# Shaping a minibinder for a bacterial DUF4422 protein

The starting design was a 68-residue minibinder that lay against strands and helices of its target, a bacterial DUF4422 domain-containing protein.

Target sequence: MQKYDVILPVKRNYYIEIVRSQYEHAHYKKDLDEVEKIISEKYPGYLDAFTKVMNRRKLHILNMFVMKKELFNQYCNWLFGILFELEKRINISKYDVYEARIFGFMSERLFNVWLEQQNLKTCDVPVIFLENINWSKKITNFLKRKFIGRIN

Starting binder: QRNVYLNGAEVGELKFDGERYVLVVDKEEAEEYRNYIMVSYTDDTITLRNSDTGERIEKPTDEFFDRN

Computed backbone of the complex, before any changes:
Amino acid sequence: MQKYDVILPVKRNYYIEIVRSQYEHAHYKKDLDEVEKIISEKYPGYLDAFTKVMNRRKLHILNMFVMKKELFNQYCNWLFGILFELEKRINISKYDVYEARIFGFMSERLFNVWLEQQNLKTCDVPVIFLENINWSKKITNFLKRKFIGRIN
Amino acid sequence: QRNVYLNGAEVGELKFDGERYVLVVDKEEAEEYRNYIMVSYTDDTITLRNSDTGERIEKPTDEFFDRN
Repeated sequence: MQKYDVILPVKRNYYIEIVRSQYEHAHYKKDLDEVEKIISEKYPGYLDAFTKVMNRRKLHILNMFVMKKELFNQYCNWLFGILFELEKRINISKYDVYEARIFGFMSERLFNVWLEQQNLKTCDVPVIFLENINWSKKITNFLKRKFIGRIN
Repeated sequence: QRNVYLNGAEVGELKFDGERYVLVVDKEEAEEYRNYIMVSYTDDTITLRNSDTGERIEKPTDEFFDRN
């Protein structure tokens, strides 16, 4: 954290498909269009960042990060300003159960847009998932050996 | 000591494995919170809503950040 403002999982690579196209194939295009409209109306300084992110082939996914509280506050204020407005403009009651999760899908992309507009030092790192089964014991023991036995 | 957040919920921590930094995430916590969204953030409380059920949970804001 001393060298970096945000630490993130390595990006997912979509290879031949840009972020906009992947969203439109998996979800409702009209919702992405509405978010773009909200940004152009309420946060026009972010529109260039939105366009850049949508034309990329890689994306930070999972809504997962490490950052300090003050920076997280700034992100949340911006994010809520967009998602609250989106909620007013769309009729989510007509969505099936999967697509009713739109705010999670959209926040995943919007984090990348917010990050693009910031002038922050970021670091992409691998993610290891530990689980509560015999398979996770192998991972846990491996990590404990690397971390000089912190359990005493 | 550096906490990892997923959708505003603490799910793990940043660790150095001797060669590189790695995000070490509890799979059960990550699965629990992947369907939650943060709907409110104040100095005292973070509120999460389950996108599938509408269930709301509240957690102290200080629980999610290293205060030192």

The binder's strand 3 paired, backbone to backbone, with target residues Pro126 to Leu130, and strand 1 paired with target Phe65. Strand 4 covered a helical surface including target Phe72, Cys76, Phe80 and Phe103. All structures and binding outcomes here came from computation, and none was measured. Each candidate carried binder mutations made in the best design so far, the incumbent, and was compared with it.

## Strands 3 and 5 and their neighbors

The first candidate changed glutamate 19 to alanine and tyrosine 21 to arginine. Glu19 had no lasting target contact, while Tyr21 grazed target Val125 and Pro126. Predicted affinity was far lower, and the binder could not be placed reliably. A charge beside those nonpolar residues may have been costly, though neither mutation was tested alone.

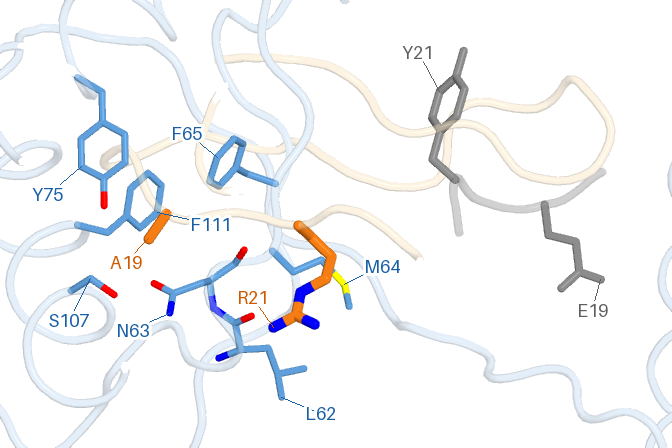
Tyr21Arg and Glu19Ala, overlaid on the earlier pose, with old side chains gray, new ones orange and target residues, including Asn63, Met64 and Phe65, blue. These views use one predicted model apiece and draw its polar contacts as dashes; the text counts only contacts that most of the models share.

Next came arginine 20 to glutamate and arginine 49 to methionine. Arg20 had rested on target Pro126, and Arg49 had no regular partner. The pair was predicted to improve binding and became the incumbent. Glu20 only skimmed Pro126, but Met49 reached target Tyr95, Asp96 and Ala100. A flexible, nonpolar side chain plausibly suited that patch, although new polar contacts elsewhere may have contributed.

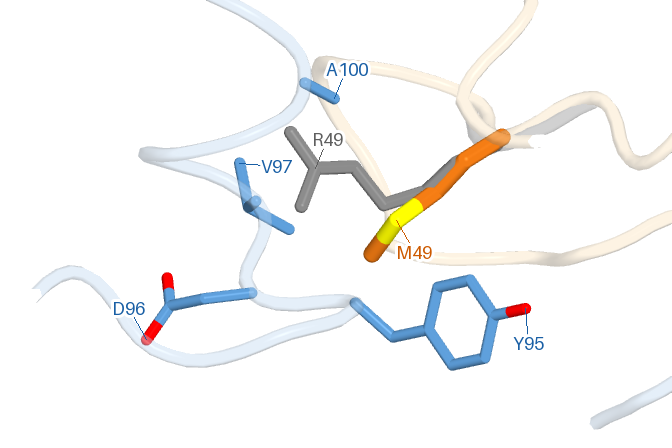
Arg49Met beside target Tyr95, Asp96, Val97 and Ala100, with the old binder superimposed on the new pose.

Leucine 23 to glutamate was combined with arginine 67 to lysine. Leu23 nestled among target Pro9, Val125 and Val127, whereas Arg67 made no consistent contact. This was a much poorer predicted binder, with no dependable pose. Burying a carboxylate among hydrophobic side chains was the likely penalty.

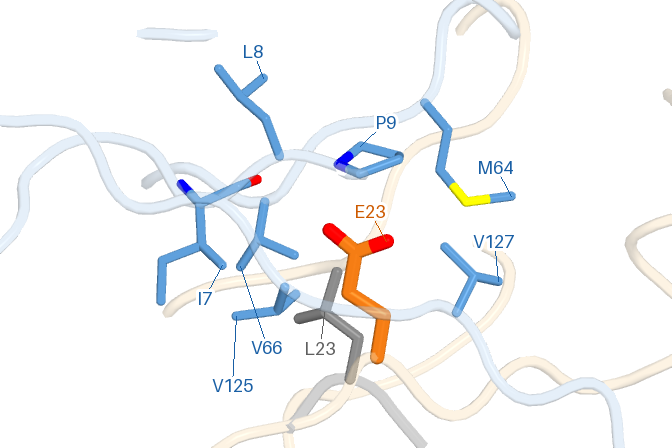
Leu23Glu among target Pro9, Val125 and Val127.

## Strand 1 and outlying positions

Another candidate changed tyrosine 5 to tryptophan and leucine 14 to arginine. Tyr5 shared a backbone hydrogen bond with target Phe65, and Leu14 touched target Met1 and Ile7. Predicted affinity was about the same, so the incumbent stayed. Trp5 kept the bond and leaned on Phe65, while Arg14 traded nonpolar contacts for a hydrogen bond to target Gln2.

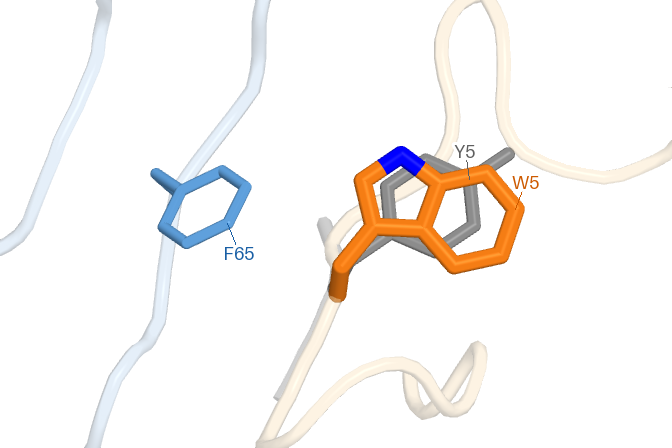
Tyr5Trp next to target Phe65.

Tyrosine 5 to histidine, at the same backbone pairing, came with glutamate 58 to tyrosine, which replaced a residue touching target Ile151. Predicted binding again hardly moved, and neither was kept. Tyr58 lost its contact, while His5 preserved the bond and touched target Phe65. Backbone pairing probably left the side chain free to vary.

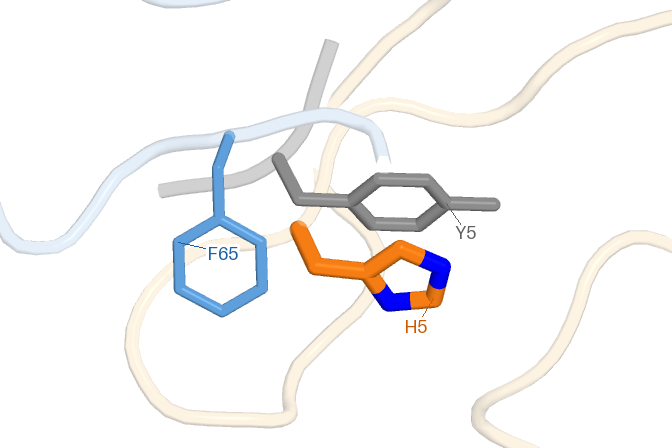
Tyr5His next to target Phe65.

## Strand 4 and the chain ends

Isoleucine 37 to threonine and tyrosine 41 to serine both altered strand 4. Ile37 lay against target Ala100, Phe103 and Gly104. Tyr41 covered target Phe72, Cys76 and Phe80 and hydrogen-bonded to Asn73. The combination was computed to be favorable and became the incumbent.

Thr37 retained its neighbors and added a hydrogen bond to the backbone of Ala100, while Ser41 still touched Cys76 and Phe80. Binder Ser40 and Asp43 gained hydrogen bonds to target Tyr95 and Asn73, and binder Asp44 formed a salt bridge with target Lys69. The smaller side chains may together have let the strand settle closer.

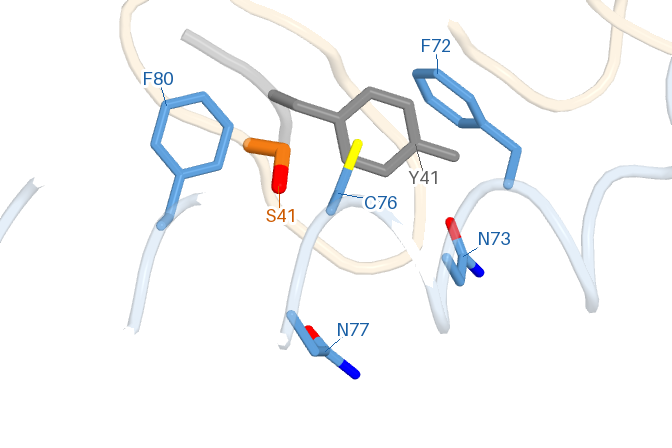
Tyr41Ser facing target Phe72, Asn73, Cys76 and Phe80.

The following candidate changed tyrosine 5 to methionine, glutamate 20 to tyrosine and phenylalanine 65 to glutamine. Tyr5 paired with the target backbone, Glu20 was by now unengaged, and binder Phe65 contacted target Met67, Lys68, Lys69 and Phe72. Predicted affinity was essentially unchanged, and the incumbent remained. Met5 kept the pairing, Tyr20 found no partner and Gln65 merely brushed Met67, suggesting that the aromatic ring near the binder's tail was dispensable.

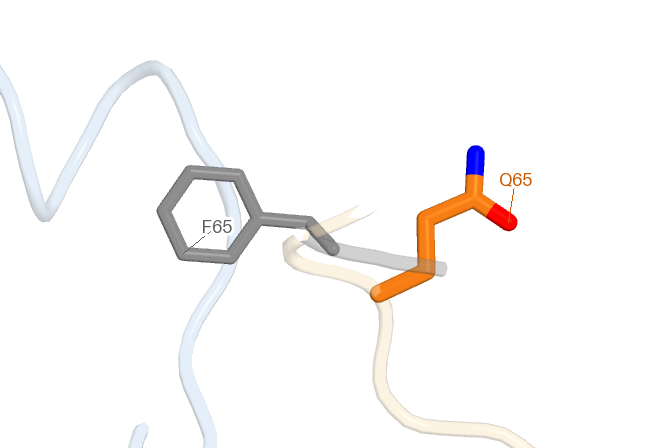
Phe65Gln, with the old binder superimposed on the new pose and no target residue near enough to draw.

Arginine 2 to glutamate and valine 4 to phenylalanine were joined by serine 41 to isoleucine. Arg2 touched target Met1, Val4 met Met64 and Val66, and Ser41 met Cys76 and Phe80. The set was predicted to impair binding severely. Glu2 shifted to target Val66 and Lys68, Phe4 kept its partners, and Ile41 added target Phe72, but binder Asp43 and Asp44 lost their polar links. Extra bulk may have disturbed the fit.

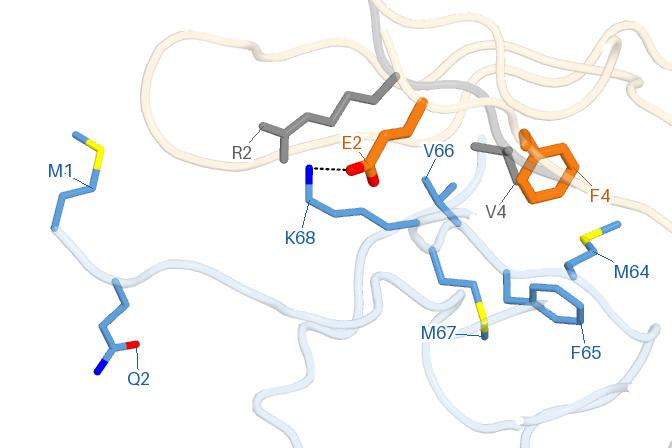
Val4Phe and Arg2Glu near target Met1, Met64, Val66 and Lys68.

## The central strands and adjoining helix

Tyrosine 21 to isoleucine was tried with phenylalanine 64 to tyrosine. Tyr21 now rested on target Tyr4, and binder Phe64 on target Phe65 and Phe72. The result was a comparable predicted binder and was not retained. Ile21 touched target Tyr4, Ile7 and Val125, while Tyr64 disengaged, so gain and loss may have canceled.

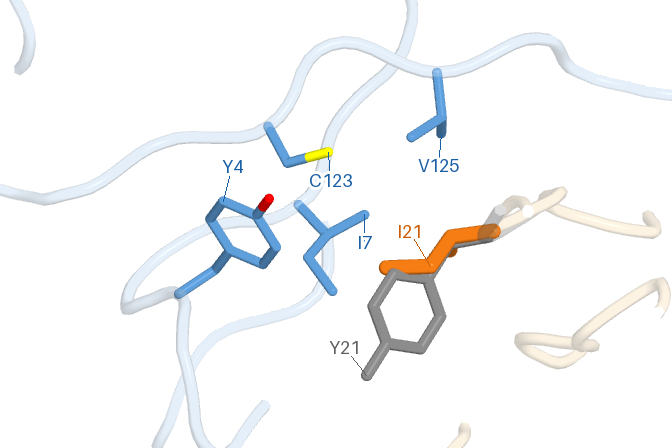
Tyr21Ile beside target Tyr4, Ile7 and Val125.

Leucine 23 to valine accompanied aspartate 43 to serine. Leu23 reached target Leu8, Pro9, Val125 and Val127, and Asp43 made backbone hydrogen bonds with target Lys69 and Asn73. Predicted affinity was much lower. Val23 kept the strand pairing but fell short of Leu8 and Pro9. Ser43 made only glancing contact, and the salt bridge from binder Asp44 vanished. Either an underfilled pocket or a loosened loop could have been responsible.

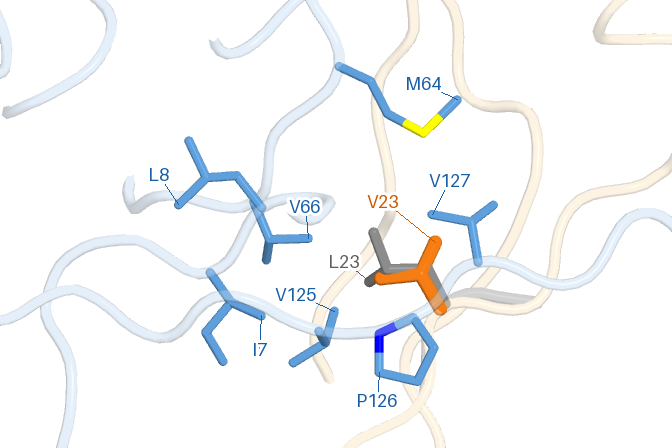
Leu23Val near target Leu8, Val125 and Val127.

Methionine 38 to proline and serine 41 to tyrosine replaced residues that touched target Phe72 and the Cys76–Phe80 patch, respectively. This candidate was computed to be strongly unfavorable. Both new residues met only Phe80, and binder Thr37 and Val39 lost contacts around target Ala100. Proline, lacking a backbone hydrogen-bond donor, may have distorted the strand. Tyrosine had been accommodated in the starting design, although with different neighbors.

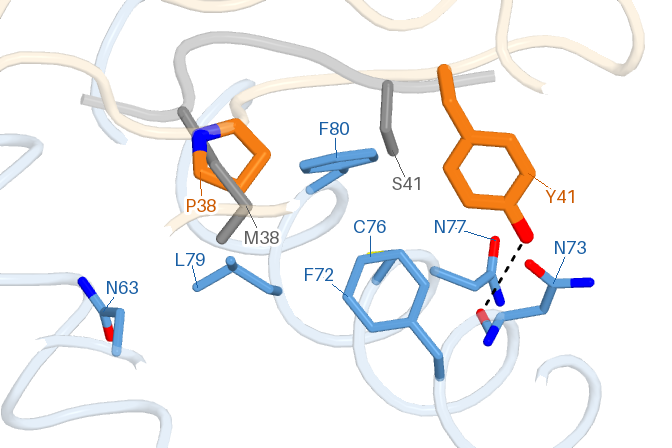
Met38Pro and Ser41Tyr against target Phe72, Cys76 and Phe80.

Lysine 27 to serine was paired with arginine 56 to isoleucine. Lys27, in the binder's helix, formed a salt bridge with target Glu131, and Arg56 lay against target Tyr95. A far poorer predicted binder resulted. Ser27 hydrogen-bonded to the backbone of target Leu130 but could not replace the charge pair, and Ile56 left Tyr95. These losses, along with broken polar contacts from binder Ser40, Asp43 and Asp44, probably explained the decline.

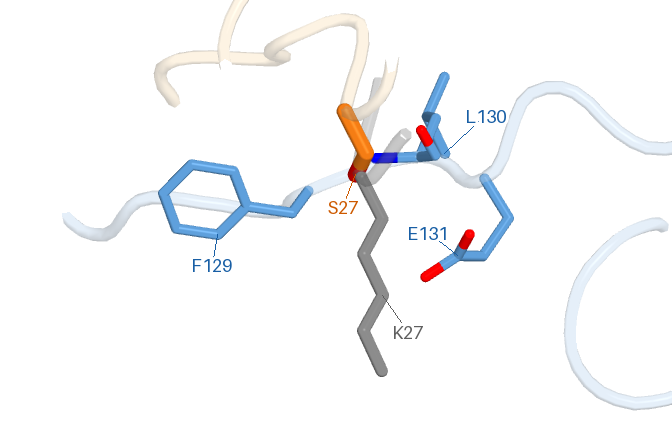
Lys27Ser alongside target Phe129, Leu130 and Glu131.

## The loops and strand 3

Phenylalanine 64 to arginine and phenylalanine 65 to tyrosine altered the binder's tail, where the two rings had touched target Phe72 and nearby residues. The computed effect was roughly neutral, leaving the incumbent in place. Arg64 had no persistent partner and Tyr65 touched only target Lys68, again suggesting that these rings contributed little.

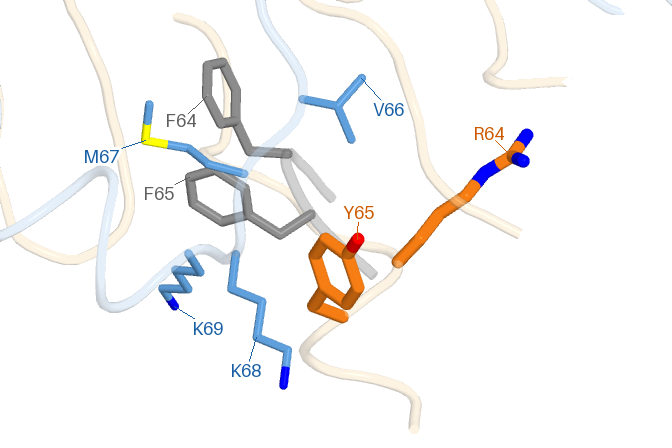
Phe65Tyr and Phe64Arg near target Val66 to Lys69, with the old binder superimposed on the new pose.

Tyrosine 21 to tryptophan, serine 51 to arginine and aspartate 52 to glutamate were introduced together. Tyr21 contacted target Tyr4. Ser51 lay against target Ala100 and Arg101, with a backbone hydrogen bond to the latter, which Asp52 just grazed. Predicted affinity was higher, making this the incumbent. Binder Trp21 and Leu14 now touched target Met1, while Arg51 and Glu52 kept their predecessors' contacts. Such modest differences did not clearly explain the gain.

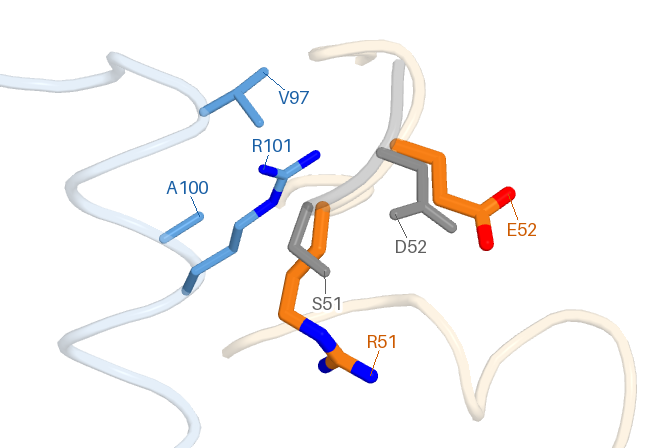
Ser51Arg and Asp52Glu near target Val97, Ala100 and Arg101.

Valine 25 to phenylalanine came with arginine 51 to proline. Val25 sat among target Met64, Val127 and Phe129, and Arg51 held the backbone hydrogen bond to target Arg101. The mutations were predicted to impair binding greatly. Phe25 kept the same neighbors, but binder Val4 lost target Met64, hinting at crowding. Pro51 lost the hydrogen bond, an equally plausible cause.

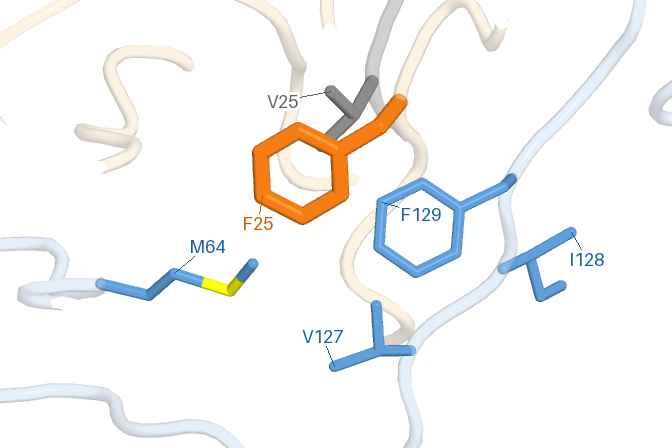
Val25Phe among target Met64, Val127 and Phe129.

Leucine 23 to arginine was combined with threonine 42 to phenylalanine. Leu23 occupied its pocket by target Pro9, Val125 and Val127, while Thr42 lightly touched target Asn73. The pair was computed to be highly unfavorable, and no trustworthy pose emerged. The pocket probably resisted positive charge as it had negative, though Phe42 could have contributed.

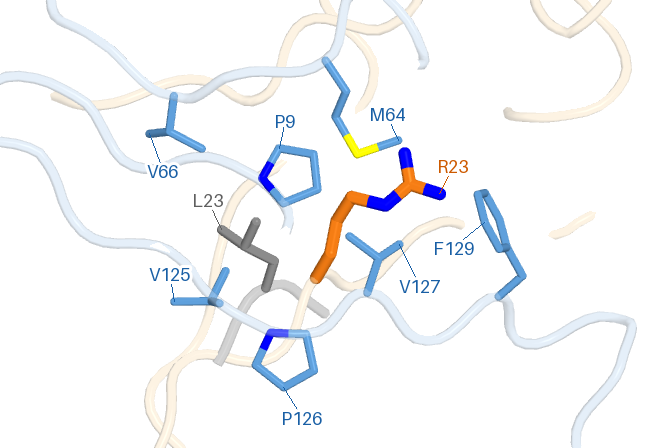
Leu23Arg among target Pro9, Met64, Val125 and Val127.

## The assembled interface

The best design carried Glu20, Trp21, Thr37, Ser41, Met49, Arg51 and Glu52. It was a far better predicted binder than the starting design, and its interface was modeled with confidence.

Final binder: QRNVYLNGAEVGELKFDGEEWVLVVDKEEAEEYRNYTMVSSTDDTITLMNRETGERIEKPTDEFFDRN

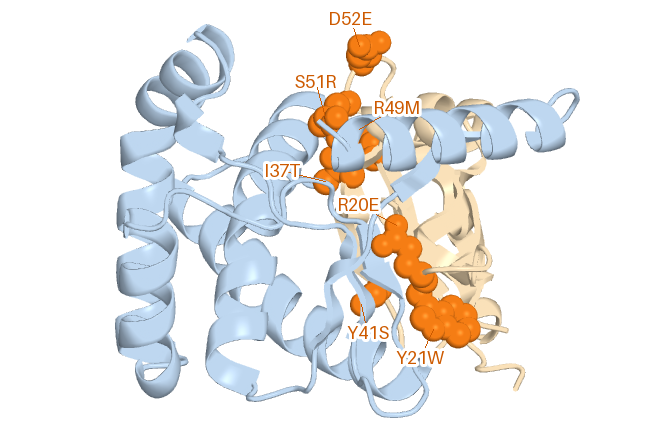
The whole final complex, with the target pale blue, the binder pale orange and side chains that differ from the start as orange spheres.

Because mutations came in groups, preferences at single positions remained inferences. The predictions favored backbone pairing through binder strands 1 and 3, supported by leucine at position 23, valine at 4 and 25, and Lys27 opposite target Glu131. Against the target's helices, they favored small hydroxyl-bearing residues at binder positions 37 and 41, methionine at 38 and 49, and intact polar contacts from Asp43 and Asp44. Binder positions 5, 64 and 65 accepted varied side chains, and position 21 accommodated large nonpolar ones.

The predictions argued against charge at binder positions 21 and 23, a shorter side chain at 23, added bulk at 4, 25 or 41, proline at 38 or 51, and removing Lys27 and Arg56 together.